Researcher: The target is a DUF4288 domain-containing protein from Pseudomonadota: MPLEQHIYEFSLYNSEVRDLIQAGERHNQLDDGWADQRYIQVRAQDEAKAKTEIERRYPERKGYVYSSVIKFDD

The starting nanobody, numbered sequentially along its chain, is: QVQLQESGGGLVQAGGSLRLSCAASGRVSDISLMGWFRKAPGKEREFVAAILLSIDRIYYADSVKGRFAFSRDNAKNTVYLQMNSLKPEDTAVYYCVAMDISKSLSLSSSAFTYWGQGTQVTVSS

A model of the two together, with the target as the first chain:
């Protein structure tokens, strides 16, 4: 059964890294780039499934902050 | 309500450049995305470029990447599209577009709430 897929782009950063960098320190596990927005594309059937997938990789409880999501329809 | 006023279209030879401008007025704080679509005769409206205002993320259609450059002037609520290396295939009416903040974010033409009058760009060979 073919499942229709779409590309969703999430914009996110890590607040723990951002706070540490602003204090002149470094996060012990994550690189400094996580203090700035990153753009990650996920292919999924709908936005809810895309969000479920990306949250497994970048969970909010570990300091990741989701700023936006956009669907590519074209 | 939001009003969009375009300028900068015209006739140019292939390989040439044009710069489109679009000034937004009215309730501009209610806009989430601002950008450009184009419509050529016999074709559907095609996404060209847009900016997500909250994080300054710019999106381009693959057909214009590397040739067109999107920018904005926040003080004037104005966006620009610098179109370089123009081809006859770029001939179209270009519409400034904006999305109301209440809409789910999408680059589909149907998601854009506000449309300008359009400005003709004609690229001769």

Modeller: Every structure and binding outcome here is a computed prediction, not a measurement.

Researcher: Evaluate the binder swaps p.Arg57Phe in CDR2 and p.Leu107Phe in CDR3, taken together: better binder, worse, or equivalent?

Modeller: Predicted worse, so the starting design stays. Arg57 forms a salt bridge with target Glu9 and rests against Tyr39. Binder Leu107 lies against target Ile70 and Phe72, with a backbone-to-backbone hydrogen bond to Lys71. The variant has no reliable pose. Phenylalanine cannot form that salt bridge, but either swap could be responsible.

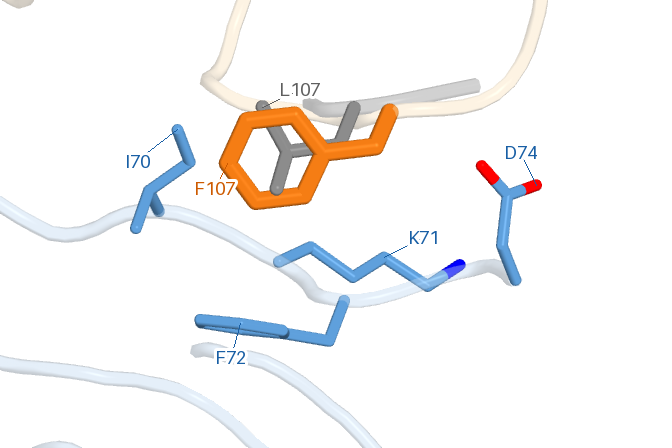
Binder p.Leu107Phe is overlaid on the earlier pose near target Ile70, Lys71 and Phe72, with the old side chain gray, the new one orange and target residues blue. Throughout, dashed lines are the polar contacts of just the one model drawn; the text follows the consensus of the predictions, so the two can differ.

Researcher: Does p.Leu107Ile leave binding intact?

Modeller: Yes, predicted binding is essentially untouched, and Leu107 stays. Isoleucine has a similar size and greasiness, but the pose is too uncertain to say whether it still meets target Ile70 and Phe72.

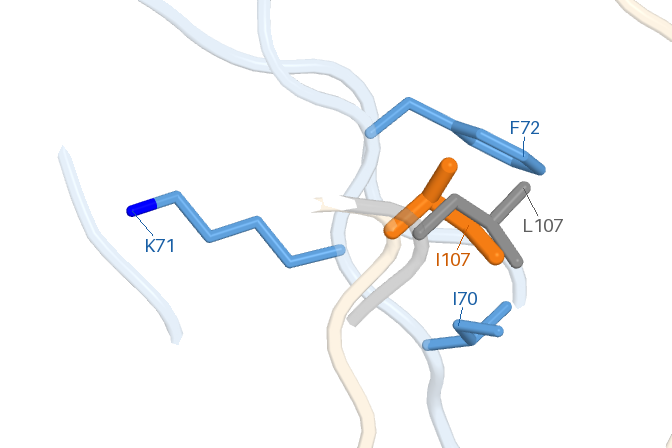
Binder p.Leu107Ile is shown with target Ile70, Lys71 and Phe72.

Researcher: Should p.Tyr59Leu, in CDR2, bind worse than the current lead?

Modeller: No, it is predicted to bind better, and it becomes the current lead. Tyr59 hydrogen-bonds to target Glu9 and touches Glu9, Ile70 and Phe72. Leucine keeps only Phe72, and binder Leu33 in CDR1 also loses target Ile70. These losses do not explain the gain, though a smaller, nonaromatic side chain may fit more easily.

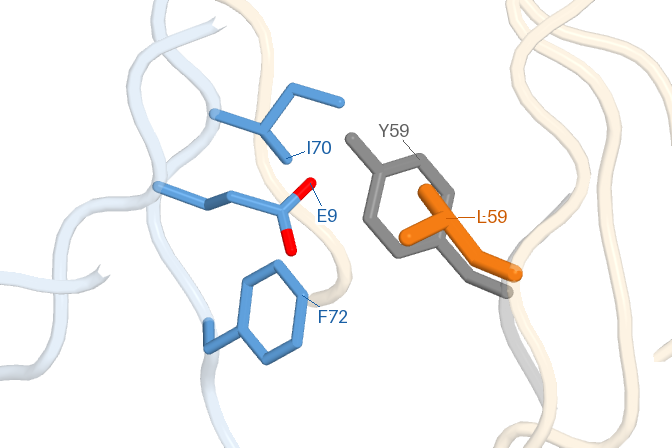
Binder p.Tyr59Leu is shown with target Glu9, Ile70 and Phe72.

Researcher: Evaluate p.Leu52Phe in CDR2 with p.Leu105Tyr in CDR3: better, worse, or equivalent?

Modeller: Far worse in the prediction, so neither is kept. Leu52 only grazes target Ser68 and Ile70, while binder Leu105 sits against target Val69 and Ile70 and pairs its backbone with Lys71. The variant cannot be placed reliably, so crowding by either ring is only a guess.

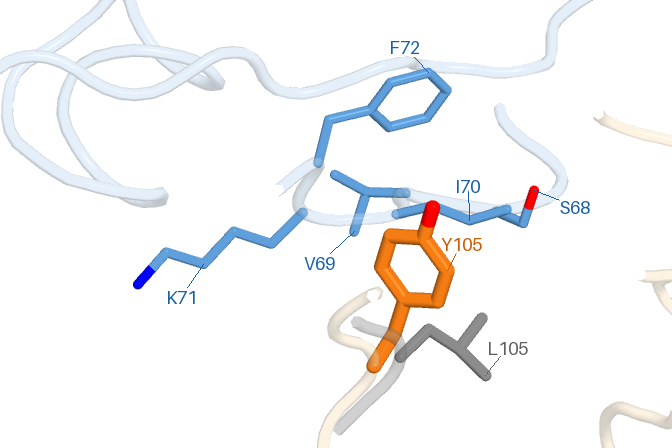
Binder p.Leu105Tyr is overlaid on the earlier pose near target Val69, Ile70 and Lys71.

Researcher: Does p.Leu107Met leave binding intact?

Modeller: No, it impairs predicted binding and is dropped. Like leucine, methionine touches target Ile70 and Phe72 and keeps the backbone bond to Lys71, so the contacts do not explain the decline.

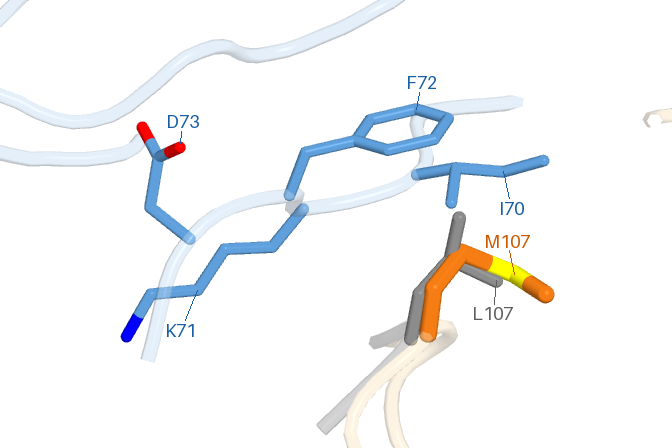
Binder p.Leu107Met is shown with target Ile70, Lys71 and Phe72.

Researcher: Should p.Leu105Gln with p.Leu107Thr bind worse than the current lead?

Modeller: No, the pair is expected to bind better, and both carry forward. Gln105 stays against target Ile70 and trades packing on Val69 for hydrogen bonds to Ser68 and the Val69 backbone. Binder Thr107 gives up target Ile70, keeps Phe72 and adds a hydrogen bond to the Asp73 backbone. Both retain their backbone bonds to target Lys71, and binder Leu59 now reaches target Ile70. Polar side chains plausibly satisfy exposed groups along this target strand, though this round cannot divide the credit.

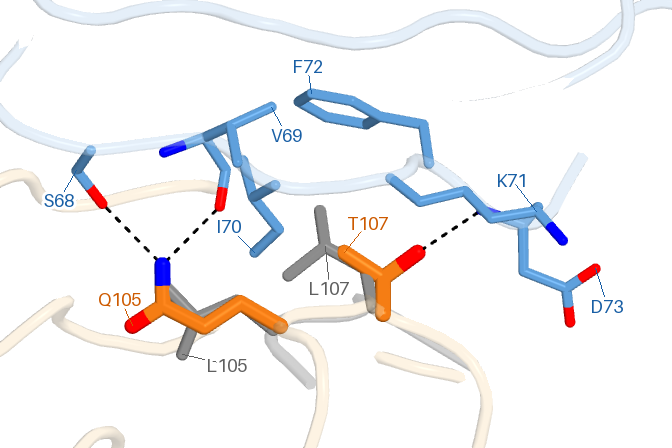
Binder p.Leu105Gln and p.Leu107Thr are shown with target Ser68 through Asp73.

Researcher: Evaluate p.Leu52Ile in CDR2 with p.Ile101Lys in CDR3: better, worse, or equivalent?

Modeller: A better binder by prediction, and now the current lead. Residue 52 touches target Ile70 before and after, and residue 101 has no stable target contact in either form. Binder Gln105 loses its bond to the target Val69 backbone. The contacts neither explain the gain nor show which swap supplies it.

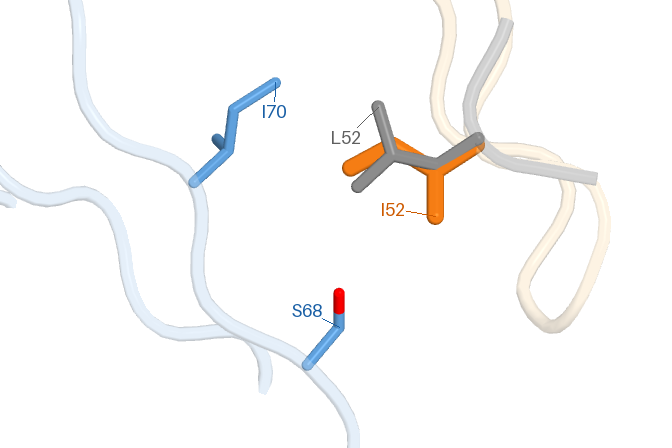
Binder p.Leu52Ile is shown with target Ser68 and Ile70.

Researcher: Do p.Leu59Val and p.Thr107Leu together leave binding intact?

Modeller: No, they weaken modelled binding and are set aside. The shorter Val59 keeps target Phe72 but loses Ile70. Binder Leu107 regains target Ile70 but cannot make threonine's bond to the Asp73 backbone, and binder Ser108 loses its contact with that aspartate. These losses may outweigh the restored bond from binder Gln105 to target Val69.

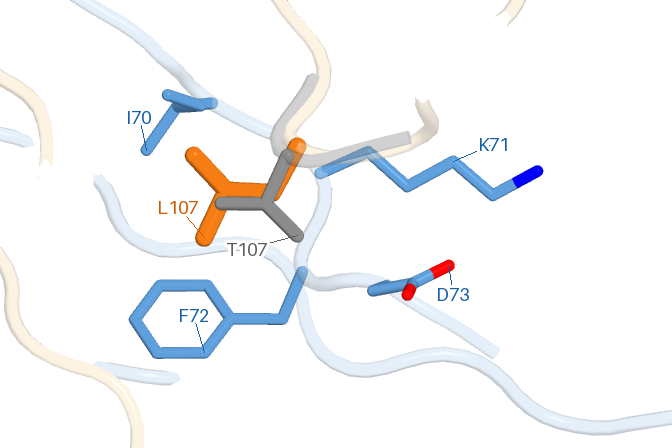
Binder p.Thr107Leu is shown with target Ile70 through Asp73.

Researcher: Should p.Ile55Ser in CDR2 with p.Gln105Lys bind worse than the current lead?

Modeller: Yes, it is predicted to be far worse. Ile55 brushes target Ser11, Gln37, Tyr39, Ser67 and Ser68, whereas serine makes no lasting contact. Binder Lys105 keeps target Ile70 and the Lys71 backbone bond but loses the hydrogen bond to Ser68. Either loss could matter.

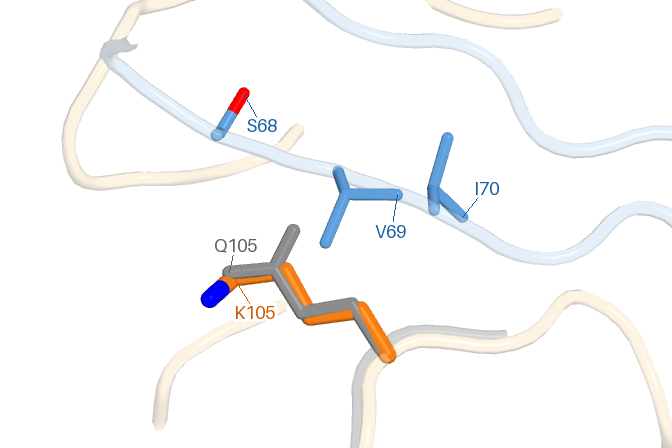
Binder p.Gln105Lys is shown with target Ser68, Val69 and Ile70.

Researcher: Evaluate p.Leu59Asp with the CDR3 swap p.Ser106Asp: better, worse, or equivalent?

Modeller: Computed to be far worse. Leu59 covers target Ile70 and Phe72, while binder Ser106 only skims target Ile70 and Lys71. No dependable pose emerges, but placing a charge against those hydrophobic side chains is probably costly.

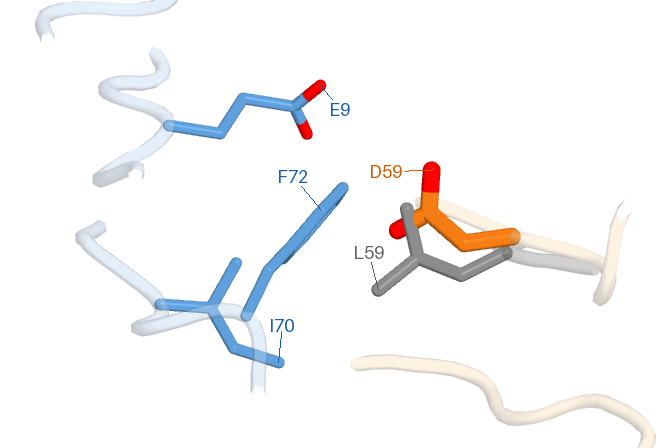
Binder p.Leu59Asp is overlaid on the earlier pose near target Glu9, Ile70 and Phe72.

Researcher: Do p.Ile52Ser and p.Ser106Tyr leave binding intact?

Modeller: No, predicted binding falls sharply, and the pose is uncertain. Serine may give up the hydrophobic contact that binder Ile52 makes with target Ile70, and tyrosine may be too bulky at binder position 106. Their effects cannot be separated.

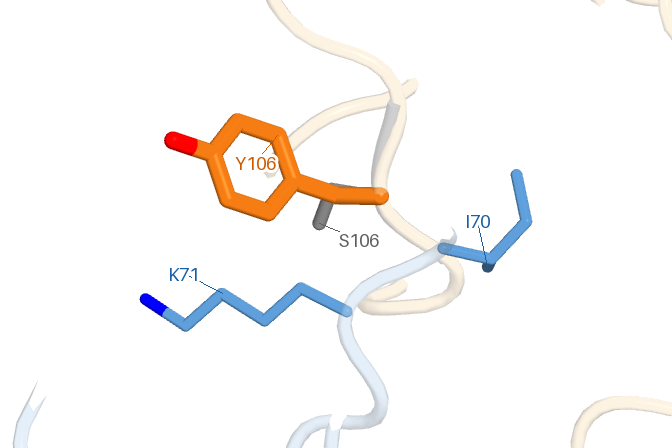
Binder p.Ser106Tyr is shown with target Ile70 and Lys71.

Researcher: Should p.Thr107Gln bind worse than the current lead?

Modeller: Yes, far worse by prediction. Threonine touches target Phe72 and bonds to the backbones of Lys71 and Asp73. The glutamine variant has no trustworthy pose. Polarity alone seems insufficient, and threonine's short reach may be what positions its hydroxyl well.

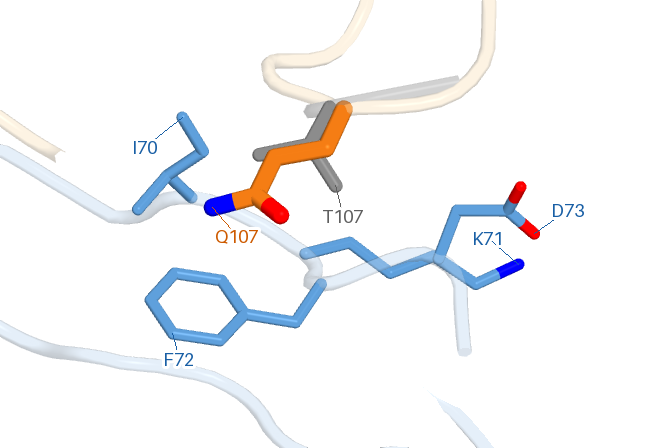
Binder p.Thr107Gln is overlaid on the earlier pose near target Ile70 through Asp73.

Researcher: Evaluate p.Ile55Asn: better, worse, or equivalent?

Modeller: Predicted worse. Asparagine replaces isoleucine's glancing contacts with hydrogen bonds to target Ser11, Ser67 and Ser68 and packing against Gln37. Binder Ile52 also gains contact with target Ser68, but binder Gln105 loses its bond there. The new bonds may not repay that loss and the cost of stripping water from an amide.

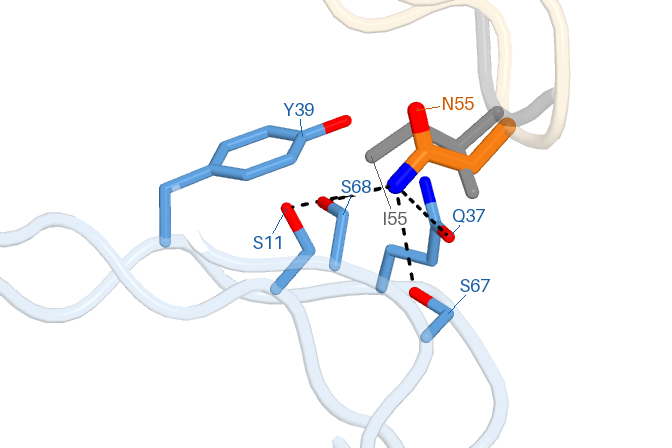
Binder p.Ile55Asn is shown with target Ser11, Gln37, Ser67 and Ser68.

Researcher: Does p.Arg57Lys leave binding intact?

Modeller: No, it impairs computed binding. Lysine stays against target Tyr39 but loses the Glu9 salt bridge despite its positive charge. Binder Leu59 also loses target Phe72, while binder Ile55 gains target Ser68. Arginine's longer reach and forked tip probably matter.

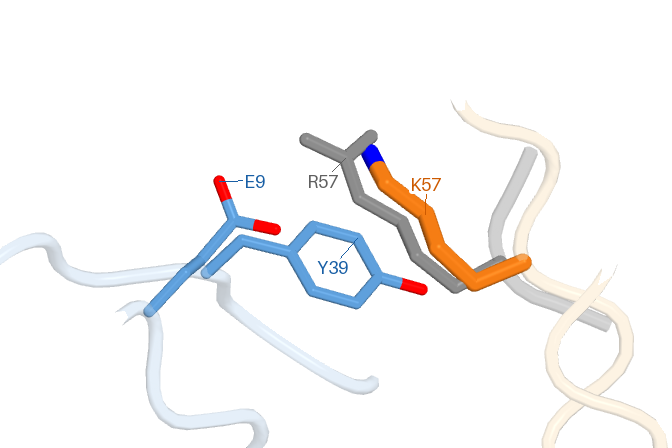
Binder p.Arg57Lys is shown with target Glu9 and Tyr39.

Researcher: Should p.Leu59Phe bind worse than the current lead?

Modeller: Yes, it is expected to. Phenylalanine keeps target Ile70 and Phe72 and adds Glu9, and binder Gln105 regains its bond to the target Val69 backbone. Tyrosine at 59 also trails leucine, so a ring pressed against the target's charged Glu9 may be unfavorable.

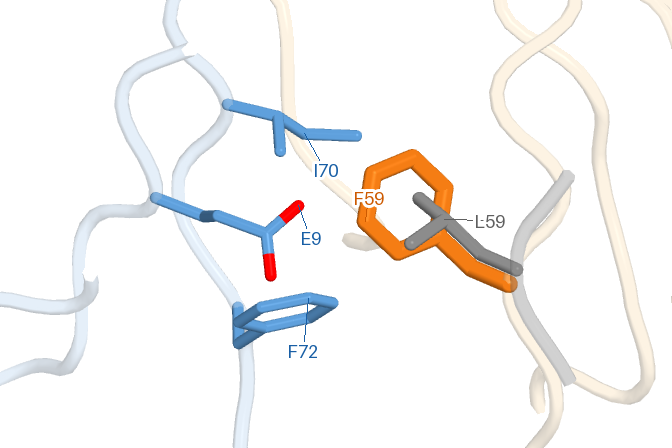
Binder p.Leu59Phe is shown with target Glu9, Ile70 and Phe72.

Researcher: Evaluate p.Arg57Gln with p.Ser106Asp: better, worse, or equivalent?

Modeller: Far worse in the prediction, with no settled pose. Neutral glutamine cannot form a salt bridge with target Glu9. Binder Asp106, beside target Ile70 and Lys71, now appears in two large declines, but each time with another swap.

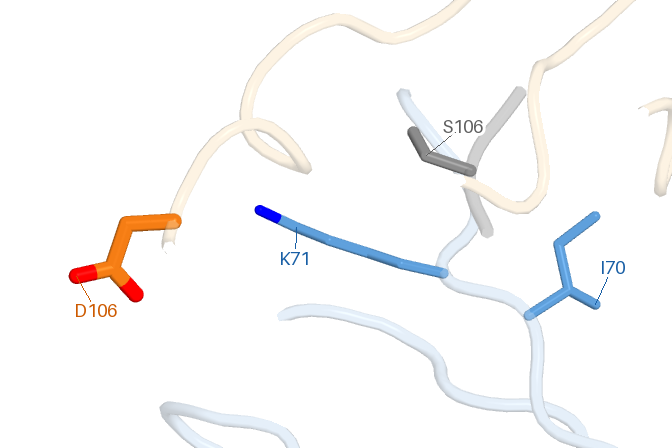
Binder p.Ser106Asp is overlaid on the earlier pose near target Ile70 and Lys71.

Researcher: Does p.Arg57Gln alone leave binding intact?

Modeller: No, predicted binding is worse. Glutamine keeps target Tyr39 but offers Glu9 a hydrogen bond in place of the salt bridge. Binder Leu59 loses target Phe72, while binder Gln105 regains the target Val69 backbone. The decline is smaller than in the previous round, suggesting that binder Asp106 adds harm there.

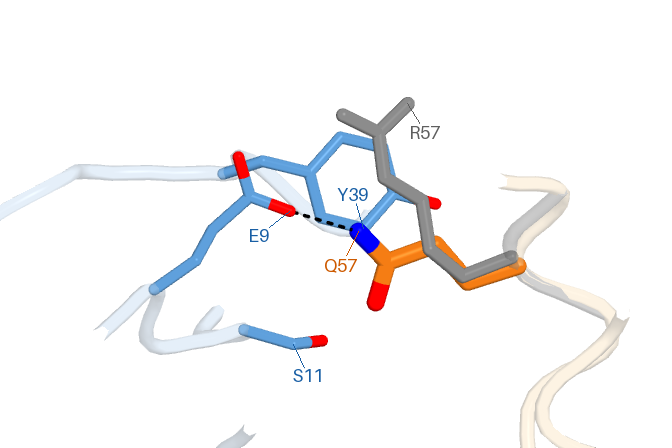
Binder p.Arg57Gln is shown with target Glu9, Ser11 and Tyr39.

Researcher: Should p.Gln105Leu bind worse than the current lead?

Modeller: Yes, its modelled binding is worse. Leucine keeps target Ile70 and the Lys71 backbone bond and adds packing against Val69, but loses the hydrogen bond to Ser68. This reversal isolates a benefit of glutamine, plausibly from that bond.

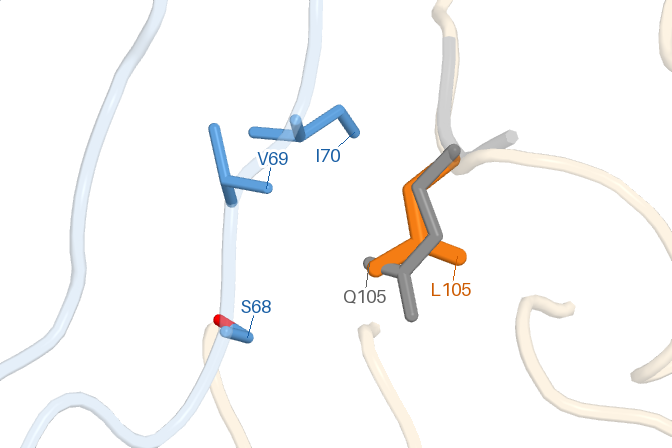
Binder p.Gln105Leu is shown with target Ser68, Val69 and Ile70.

Researcher: Evaluate p.Arg57Ser with p.Leu59Tyr: better, worse, or equivalent?

Modeller: Predicted far worse, and the variant cannot be placed with confidence. Serine lacks the charge and length that arginine brings to target Glu9 and Tyr39, while tyrosine restores a less favored ring where leucine meets target Ile70 and Phe72. Both may contribute.

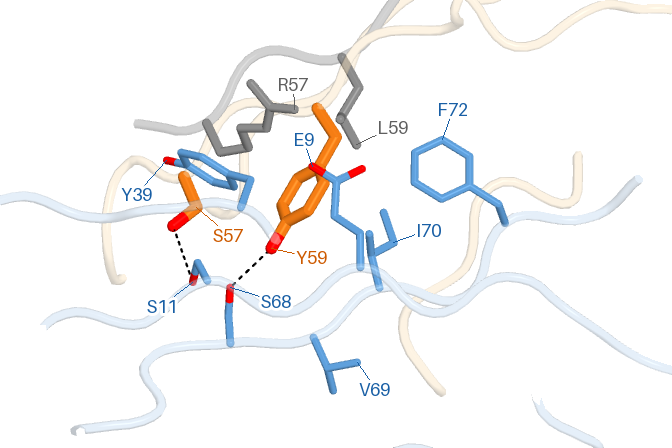
Binder p.Leu59Tyr and p.Arg57Ser are shown with target Glu9, Tyr39, Ile70 and Phe72.

Researcher: Which design is best overall?

Modeller: The one carrying p.Leu52Ile, p.Tyr59Leu, p.Ile101Lys, p.Leu105Gln and p.Leu107Thr. It has a confidently modelled interface and is predicted to bind far better than the start. Its sequence is: QVQLQESGGGLVQAGGSLRLSCAASGRVSDISLMGWFRKAPGKEREFVAAIILSIDRILYADSVKGRFAFSRDNAKNTVYLQMNSLKPEDTAVYYCVAMDKSKSQSTSSSAFTYWGQGTQVTVSS

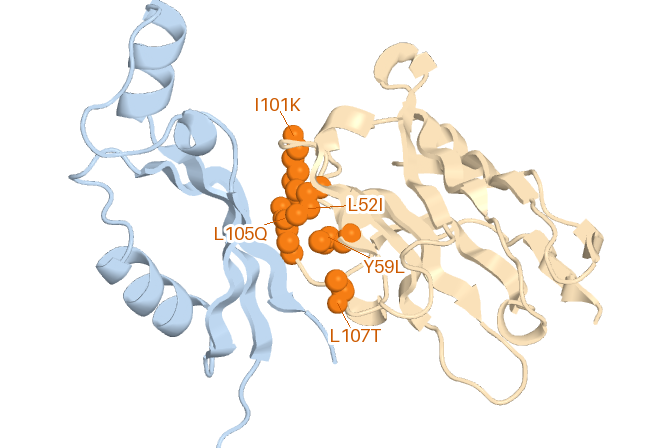
The whole final complex shows the target in pale blue and the binder in pale orange, with side chains that differ from the start as orange spheres.

Researcher: What does this target want from a binder?

Modeller: The predictions favor a CDR3 that pairs its backbone with target Lys71 through positions 105 and 107 and adds well-placed polar side chains. Glutamine at 105 reaches target Ser68, threonine at 107 reaches the target Asp73 backbone, and binder Ser108 rests against that same aspartate. In CDR2, they favor arginine at 57 for target Glu9 and Tyr39, leucine at 59 for target Ile70 and Phe72, and aliphatic side chains at 52 and 55. Binder Ile52 and Lys101 arrive together, so their separate value is unknown.

The predictions argue against replacing binder Arg57, even with lysine, and against rings at 59, methionine or glutamine at 107, and asparagine at 55. Aspartate at 59 and aspartate or tyrosine at 106 also look unfavorable, though that evidence comes from paired swaps.